# Minibinder substitutions against a Hyphomicrobiales plasmid maintenance system killer

Target, plasmid maintenance system killer from Hyphomicrobiales: MKIRSVRHKGLKRYIEDDDAKGIRPDLINRVRNILAMLISAVDIDGINGPPGWRIHRLTGDRAGTWSISASGNWRITFELEDGEIGSLDLEDYH

Starting binder: MSARERRRRLRRLERLARRRARAFFAEYGGLPPEELERPQERIFMPDRRLRRRMERSARPLRSGVSTRLLISAVLYRAYQEEYERRERRRAQ

Predicted starting complex, target first:
């Protein structure tokens, strides 16, 4: 799926320029694999991964936002609109 | 670039990726694509010669993502498809 927008500056530089300086080294492999899955997916049905990725939708104020664990303390979040990925972010959630 | 040329370049890139995925399975056996955490950087980073060939095919196709990330995505999909193909054969 196409990435329409990226909120996290370090993630944006990685996606667009292959510049990983804004991402912790211990997250890079997981982040790359998650991004590869998201870009390779044809539609929502292609968004899948191991149980440890804990793919789910958030609730409350952020209902409709997707979440994928990058580590115990970090997650990738995004929205889907018209089959495109928006507001892609890398968040500290602890 | 025309839509026809874009499809032709994409098909070439996909063929290279499928060849890599099959070679990987022959050498290392298969894991589900989502379990390729630690060694997958090297697995999805083909040798320099293959990487350059994939880069030439991929660079005109990229839109909003780096050439390296686009190649990683195409390799991930090719590996996933090859894994699923092999799993279907085992189940029969």
């Amino acid at each position: 799926m196409k990435i329409r927008s990226v909120r996290h500056k370090g993630l944006k530089r990685y996606i667009e320029d292959d510049d990983a300086k804004g991402i912790r080294p211990d997250l890079i492999n997981r982040v790359r694999n998650i991004l590869a899955m998201l870009i390779s997916a044809v539609d929502i049905d292609g968004i899948n991964g191991p149980p440890g990725w804990r793919i789910h939708r958030l609730t409350g104020d952020r209902a409709g936002t997707w979440s994928i664990s990058a580590s115990g303390n970090w997650r990738i979040t995004f929205e889907l609109e018209d089959g495109e990925i928006g507001s892609l972010d890398l968040e500290d959630y602890h | 670039m025309s839509a026809r040329e874009r499809r032709r370049r994409l098909r070439r890139l996909e063929r290279l990726a499928r060849r890599r995925a099959r070679a990987f399975f022959a050498e290392y056996g298969g894991l589900p694509p989502e379990e390729l955490e630690r060694p997958q950087e090297r697995i999805f980073m083909p040798d320099r010669r293959l990487r350059r060939r994939m880069e030439r095919s991929a660079r005109p196709l990229r839109s909003g993502v780096s050439t390296r990330l686009l190649i990683s995505a195409v390799l991930y999909r090719a590996y996933q498809e090859e894994y699923e193909r092999r799993e279907r054969r085992r189940a029969q």

All structures and effects on binding here come from computation, not experiment.

## R68Y, S72Q and R77Y

In the presence of R68Y, S72Q and R77Y, predicted binding appears sharply diminished. All three sit in binder helix 4, where Arg68 forms a salt bridge with target Asp18, while Ser72 and Arg77 only graze the target. Tyrosine cannot replace that charge pairing, which may matter, but the mutant has no reliable pose to inspect. The starting binder remains the working design.

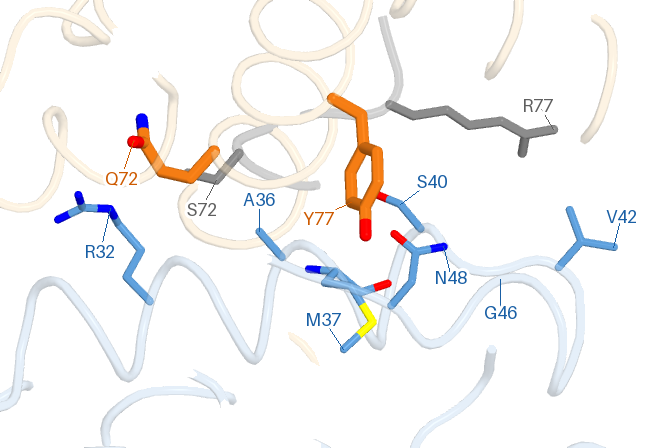
R77Y and S72Q near target Arg32, Ala36 and Ser40, with old side chains gray, new ones orange and target residues blue. Dashes in these pictures mark polar contacts in a single prediction; only those that persist from model to model count as bonds in the text.

## E34D and V65L

One would expect the E34D, V65L mutant to bind about as tightly as the working design. Binder position 34, in helix 2, skims target Pro50 with either acid. In the loop before helix 4, Val65 rests on target Ile15, whereas Leu65 reaches Ile39, apparently an even hydrophobic trade. Neither substitution is kept.

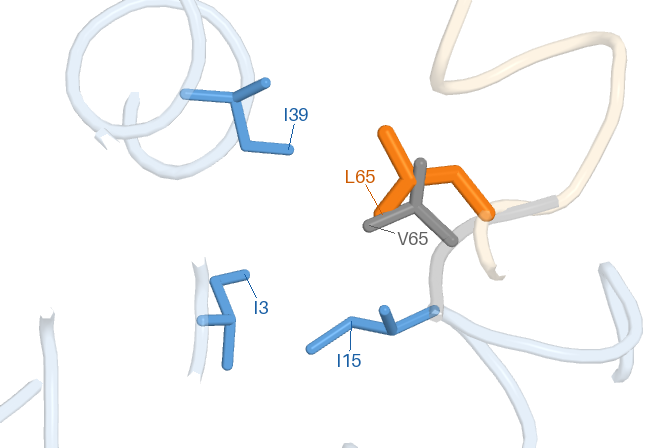
V65L with target Ile3, Ile15 and Ile39.

## R38L and Y76V

With R38L and Y76V applied, modelled binding is reduced. Binder Arg38 has no lasting contact, and leucine only brushes target Asn33. In helix 4, Tyr76 lies against target Ala36 and Met37, but the smaller valine meets Ser40 instead. Losing the ring's coverage is the likelier cause, and both are dropped.

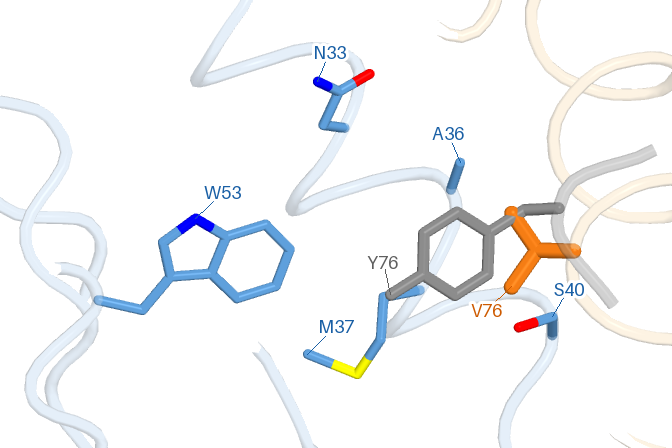
Y76V with target Ala36, Met37 and Ser40.

## E41N and Q80M

Evaluated together, E41N and Q80M neither help nor hurt predicted binding. Glu41 in binder helix 2 grazes target Arg32, and Gln80 in helix 4 grazes Asn48. Neither replacement finds a steady partner, so little seems to be at stake. The working design stands.

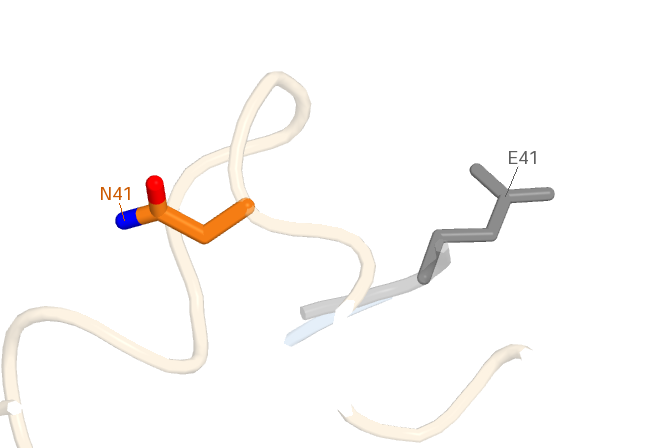
E41N, with the old binder laid onto the new pose and no target residue close enough to draw.

## E37Y and A73P

Checked in silico, E37Y with A73P looks like a major downgrade. No trustworthy pose emerges, but there are two suspects. Tyrosine removes the salt bridge from binder Glu37 to target Arg30. Proline, lacking a backbone NH, probably distorts helix 4 just where Ala73 meets target Ala36 and Ile39. Both are discarded.

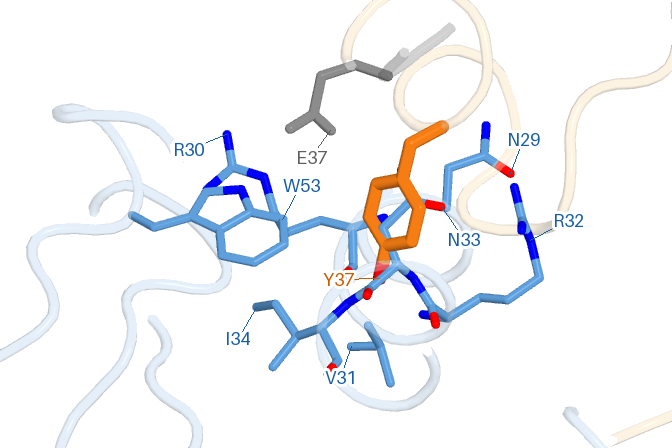
E37Y laid onto the earlier pose, near target Arg30, Asn33 and Trp53.

## L69R and Y76R

If L69R and Y76R are made, the binder is predicted to bind much worse. Binder Leu69 occupies a hydrophobic patch of target Ile15, Leu35 and Ile39. In the mutant's different pose, Arg69 keeps Ile39 and pairs with Asp18, while Arg76 hydrogen-bonds to Asn33 but sits near the like-charged Arg32. The new polar contacts apparently cannot repay the repulsion and lost nonpolar packing, so neither stays.

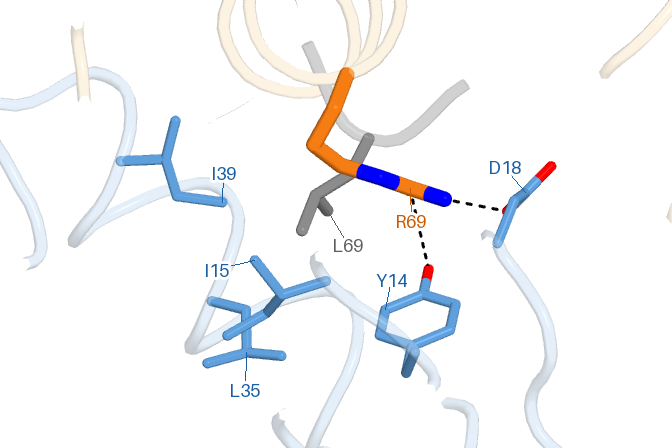
L69R with target Ile15, Asp18, Leu35 and Ile39.

## L69M, Y76W and R77G

In the presence of L69M, Y76W and R77G, predicted binding appears enhanced. Flexible, nonpolar Met69 keeps target Leu35 and Ile39 and exchanges Ile15 for Tyr14. Trp76 retains Ala36 and Met37 and extends to Asn33 and Trp53. Gly77 removes a side chain that hardly touched the target, and binder Ala73 now also meets target Ser40.

The broader ring is an appealing explanation, though no substitution is tested alone. All three enter the working design.

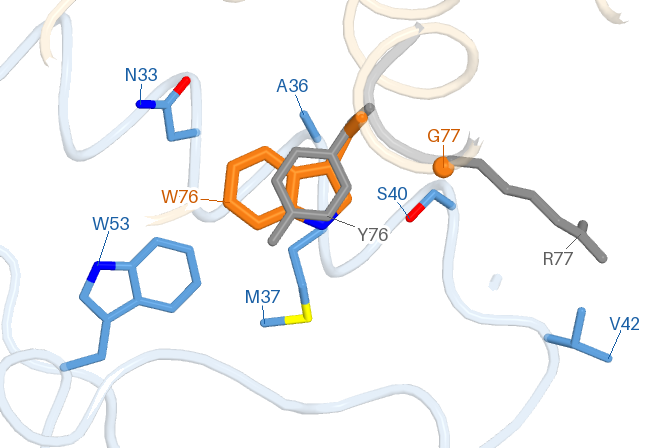
Y76W and R77G with target Asn33, Ala36, Met37, Ser40 and Trp53.

## P39E, A73D and W76L

One would expect the P39E, A73D, W76L mutant to bind far more weakly than the working design. Binder Pro39, in helix 2, has no steady contact to lose. Asp73 would press a charge against target Ala36 and Ile39, and Leu76 would cover less than tryptophan. Without a dependable pose these remain guesses, and nothing is kept.

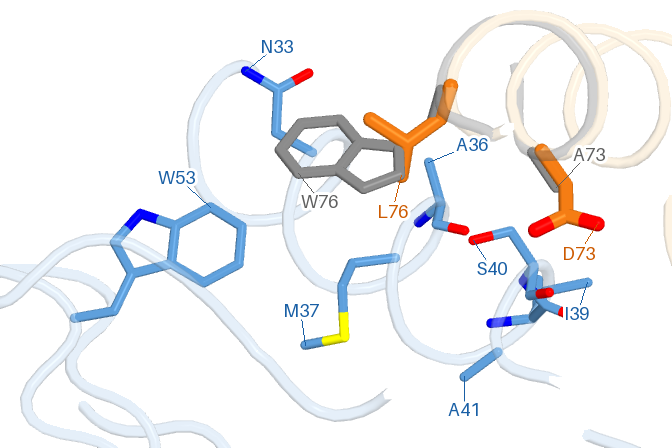
W76L and A73D laid onto the earlier pose, near target Ala36, Met37, Ile39 and Trp53.

## P39L, A73H and W76R

With P39L, A73H and W76R applied, predicted binding is greatly reduced. The same binder positions again yield no convincing complex. Histidine may be too large for alanine's place against target Ala36 and Ile39, and arginine puts a charge where tryptophan covered Met37 and Trp53. The working design is unchanged.

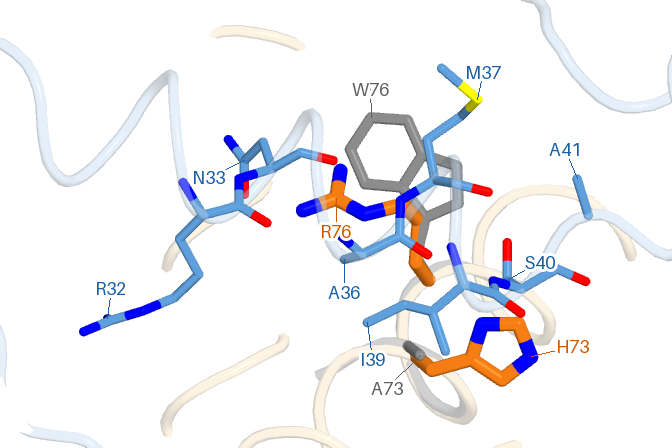
A73H and W76R laid onto the earlier pose, near target Arg32, Ala36 and Ile39.

## V65I, M69Y and A73M

Evaluated as a set, V65I, M69Y and A73M badly hurt computed binding. These binder positions face the hydrophobic stretch around target Ile15, Leu35 and Ile39, and each gets bigger. Overcrowding is plausible, although the pose is too uncertain to show it. None carries forward.

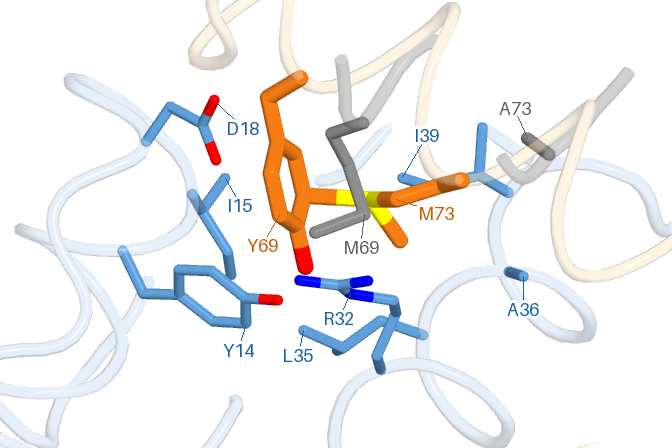
M69Y and A73M near target Tyr14, Leu35, Ala36 and Ile39.

## S72L and A73F

Checked in silico, S72L with A73F looks like a steep downgrade. Binder Phe73 reaches target Tyr14, Arg32 and Leu35 as well as Ala36 and Ile39, but the binder docks differently, and Leu72 finds no stable partner. Extra contacts at one residue need not improve the whole interface. Alanine probably lets the helices approach closely, and the working design retains it.

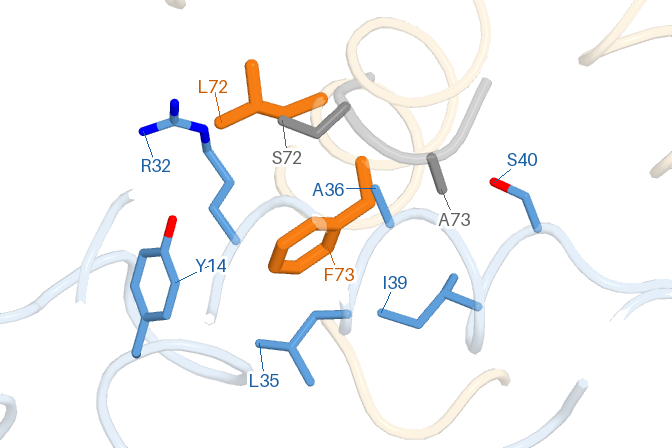
A73F and S72L with target Tyr14, Arg32, Leu35, Ala36 and Ile39.

## E41Q and S66K

If E41Q and S66K are made, the binder is expected to bind much worse. Binder loop residue Ser66 makes a backbone-to-backbone hydrogen bond with target Ile15 and nestles against Asp17 and Asp18. Lysine might seem suited to those acids, yet the pose shifts, the bond disappears and Lys66 only skims Glu16 and Asp17. Gln41 holds no contact. The loop's close fit likely matters more than charge, and both are rejected.

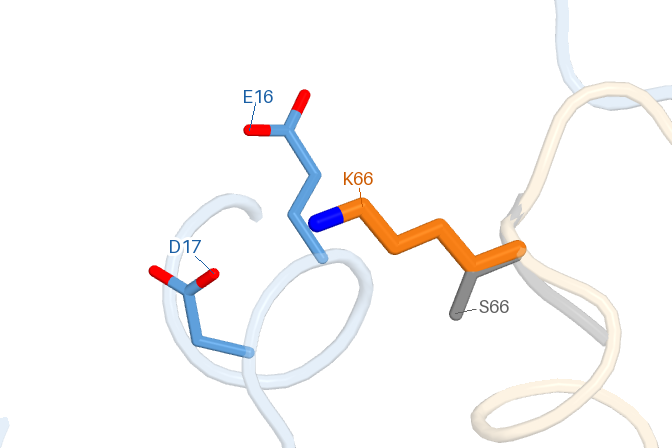
S66K near target Glu16 and Asp17, with the old binder laid onto the new pose.

## E41R and M69Q

In the presence of E41R and M69Q, modelled binding appears strongly diminished. Binder Arg41 finds no partner, where glutamate grazed target Arg32. Gln69 keeps Leu35 but loses Tyr14 and Ile39. Glutamine is close to methionine in size, so its polar amide is the likely mismatch with this patch. Neither is adopted.

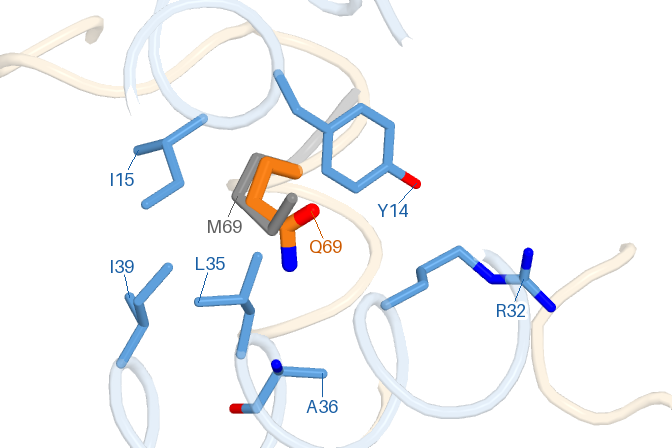
M69Q with target Tyr14, Leu35 and Ile39.

## Q40M and E41N

One would expect the Q40M, E41N mutant to bind more tightly than the working design. Binder Gln40 only brushed target Asn33, whereas Met40 lies against the nonpolar ring of Pro50. Asn41 now rests on target Asn29 and hydrogen-bonds to Asn33. Binder Phe44 also settles onto target Arg32 and Ala36, and Ala73 gains a backbone hydrogen bond to Ser40.

E41N made no steady contact when paired with Q80M, so its role seems to depend on its surroundings. Both substitutions join the working design.

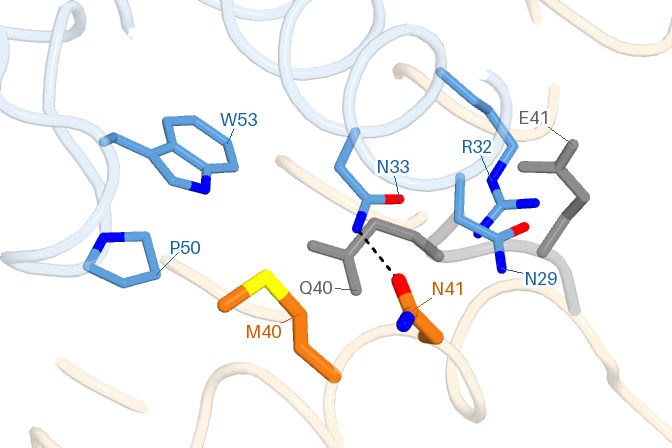
E41N and Q40M near target Asn29, Asn33 and Pro50, with the old binder laid onto the new pose.

## P39H, M40F and S72A

With P39H, M40F and S72A applied, predicted binding is enhanced. Binder Phe40 lies on target Asn33 rather than Pro50, and Ala72 packs against Arg32, which serine only grazed. His39 has no steady contact, though replacing proline may relax helix 2.

That helix rearranges its contacts: binder Pro33 meets target Pro51, Glu34 hydrogen-bonds to the Gly52 backbone, and Glu37 bonds to Asn33. Meanwhile Glu37 leaves Pro50, and Phe44 leaves Arg32 and Asn33. The credit cannot be divided, and all three substitutions go into the working design.

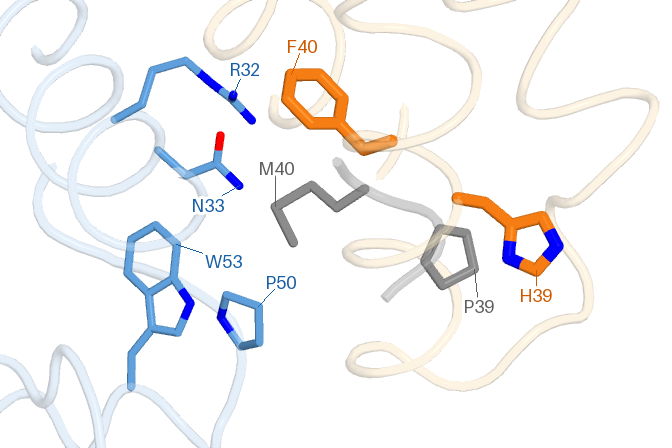
M40F and P39H with target Arg32, Asn33, Pro50 and Trp53.

## F40M, N41L and S66Y

Evaluated together, F40M, N41L and S66Y severely hurt predicted binding, leaving no credible pose. Met40 served in the previous working design, so suspicion falls on the others. Leucine cannot make binder Asn41's hydrogen bonds to target Arg32 and Asn33, and tyrosine may crowd the loop's backbone contact with target Ile15. All are dropped.

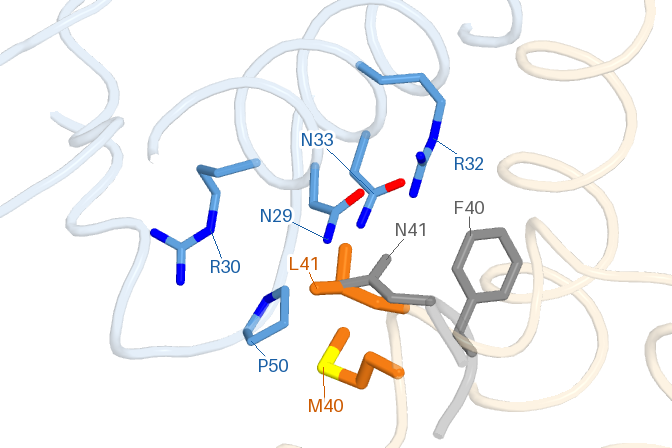
N41L and F40M laid onto the earlier pose, near target Asn29, Arg32 and Asn33.

## E34Y, N41W and E84I

Checked in silico, E34Y, N41W and E84I look like a large downgrade. Binder Tyr34 loses glutamate's links to target Arg30 and Gly52, Trp41 merely brushes Arg32 and Asn33, and Ile84 in helix 4 gives up a hydrogen bond to Asn48. Binder Glu37 also loses its bonds to Arg30 and Asn33. New packing on target Pro50 and Ser40 apparently cannot replace this polar network, and the working design stands.

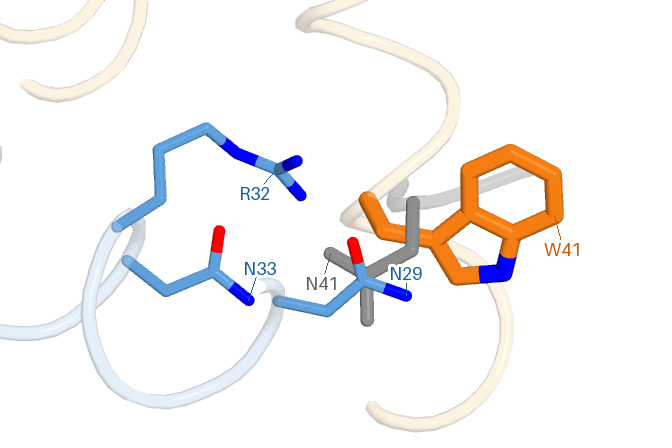
N41W with target Asn29, Arg32 and Asn33.

## The final design

The best design carries P39H, Q40F, E41N, L69M, S72A, Y76W and R77G. It has a confidently modelled interface and is predicted to bind far better than the start.

Final binder: MSARERRRRLRRLERLARRRARAFFAEYGGLPPEELERHFNRIFMPDRRLRRRMERSARPLRSGVSTRMLIAAVLWGAYQEEYERRERRRAQ

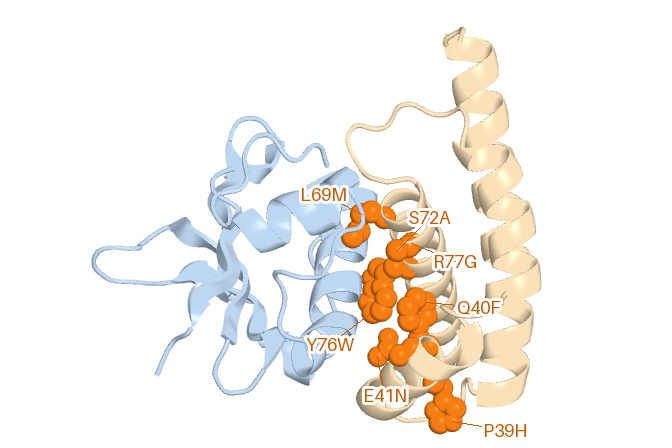
The final complex, with the target pale blue, the binder pale orange and side chains that differ from the start as orange spheres.

## What this target wants

On binder helix 4, the predictions favor nonpolar side chains of the right size: methionine or leucine at 69 against target Leu35 and Ile39, alanine at 72 and 73, and tryptophan at 76 across Ala36, Met37 and Trp53.

Around that core, they favor compact Ser66 beside target Ile15, Arg68 paired with Asp18, and Gln80 and Glu84 hydrogen-bonding to Asn48. On helix 2, the favored arrangement has Glu34 and Glu37 facing target Arg30, Phe40 on Asn33, and Asn41 bonding to Arg32 and Asn33.

The predictions argue against bulk at 66, anything but alanine at 73, polar side chains at 69, small or positive ones at 76, and hydrophobic replacements for the polar contacts. Because the substitutions were always tested in combination, each single-position preference is an inference.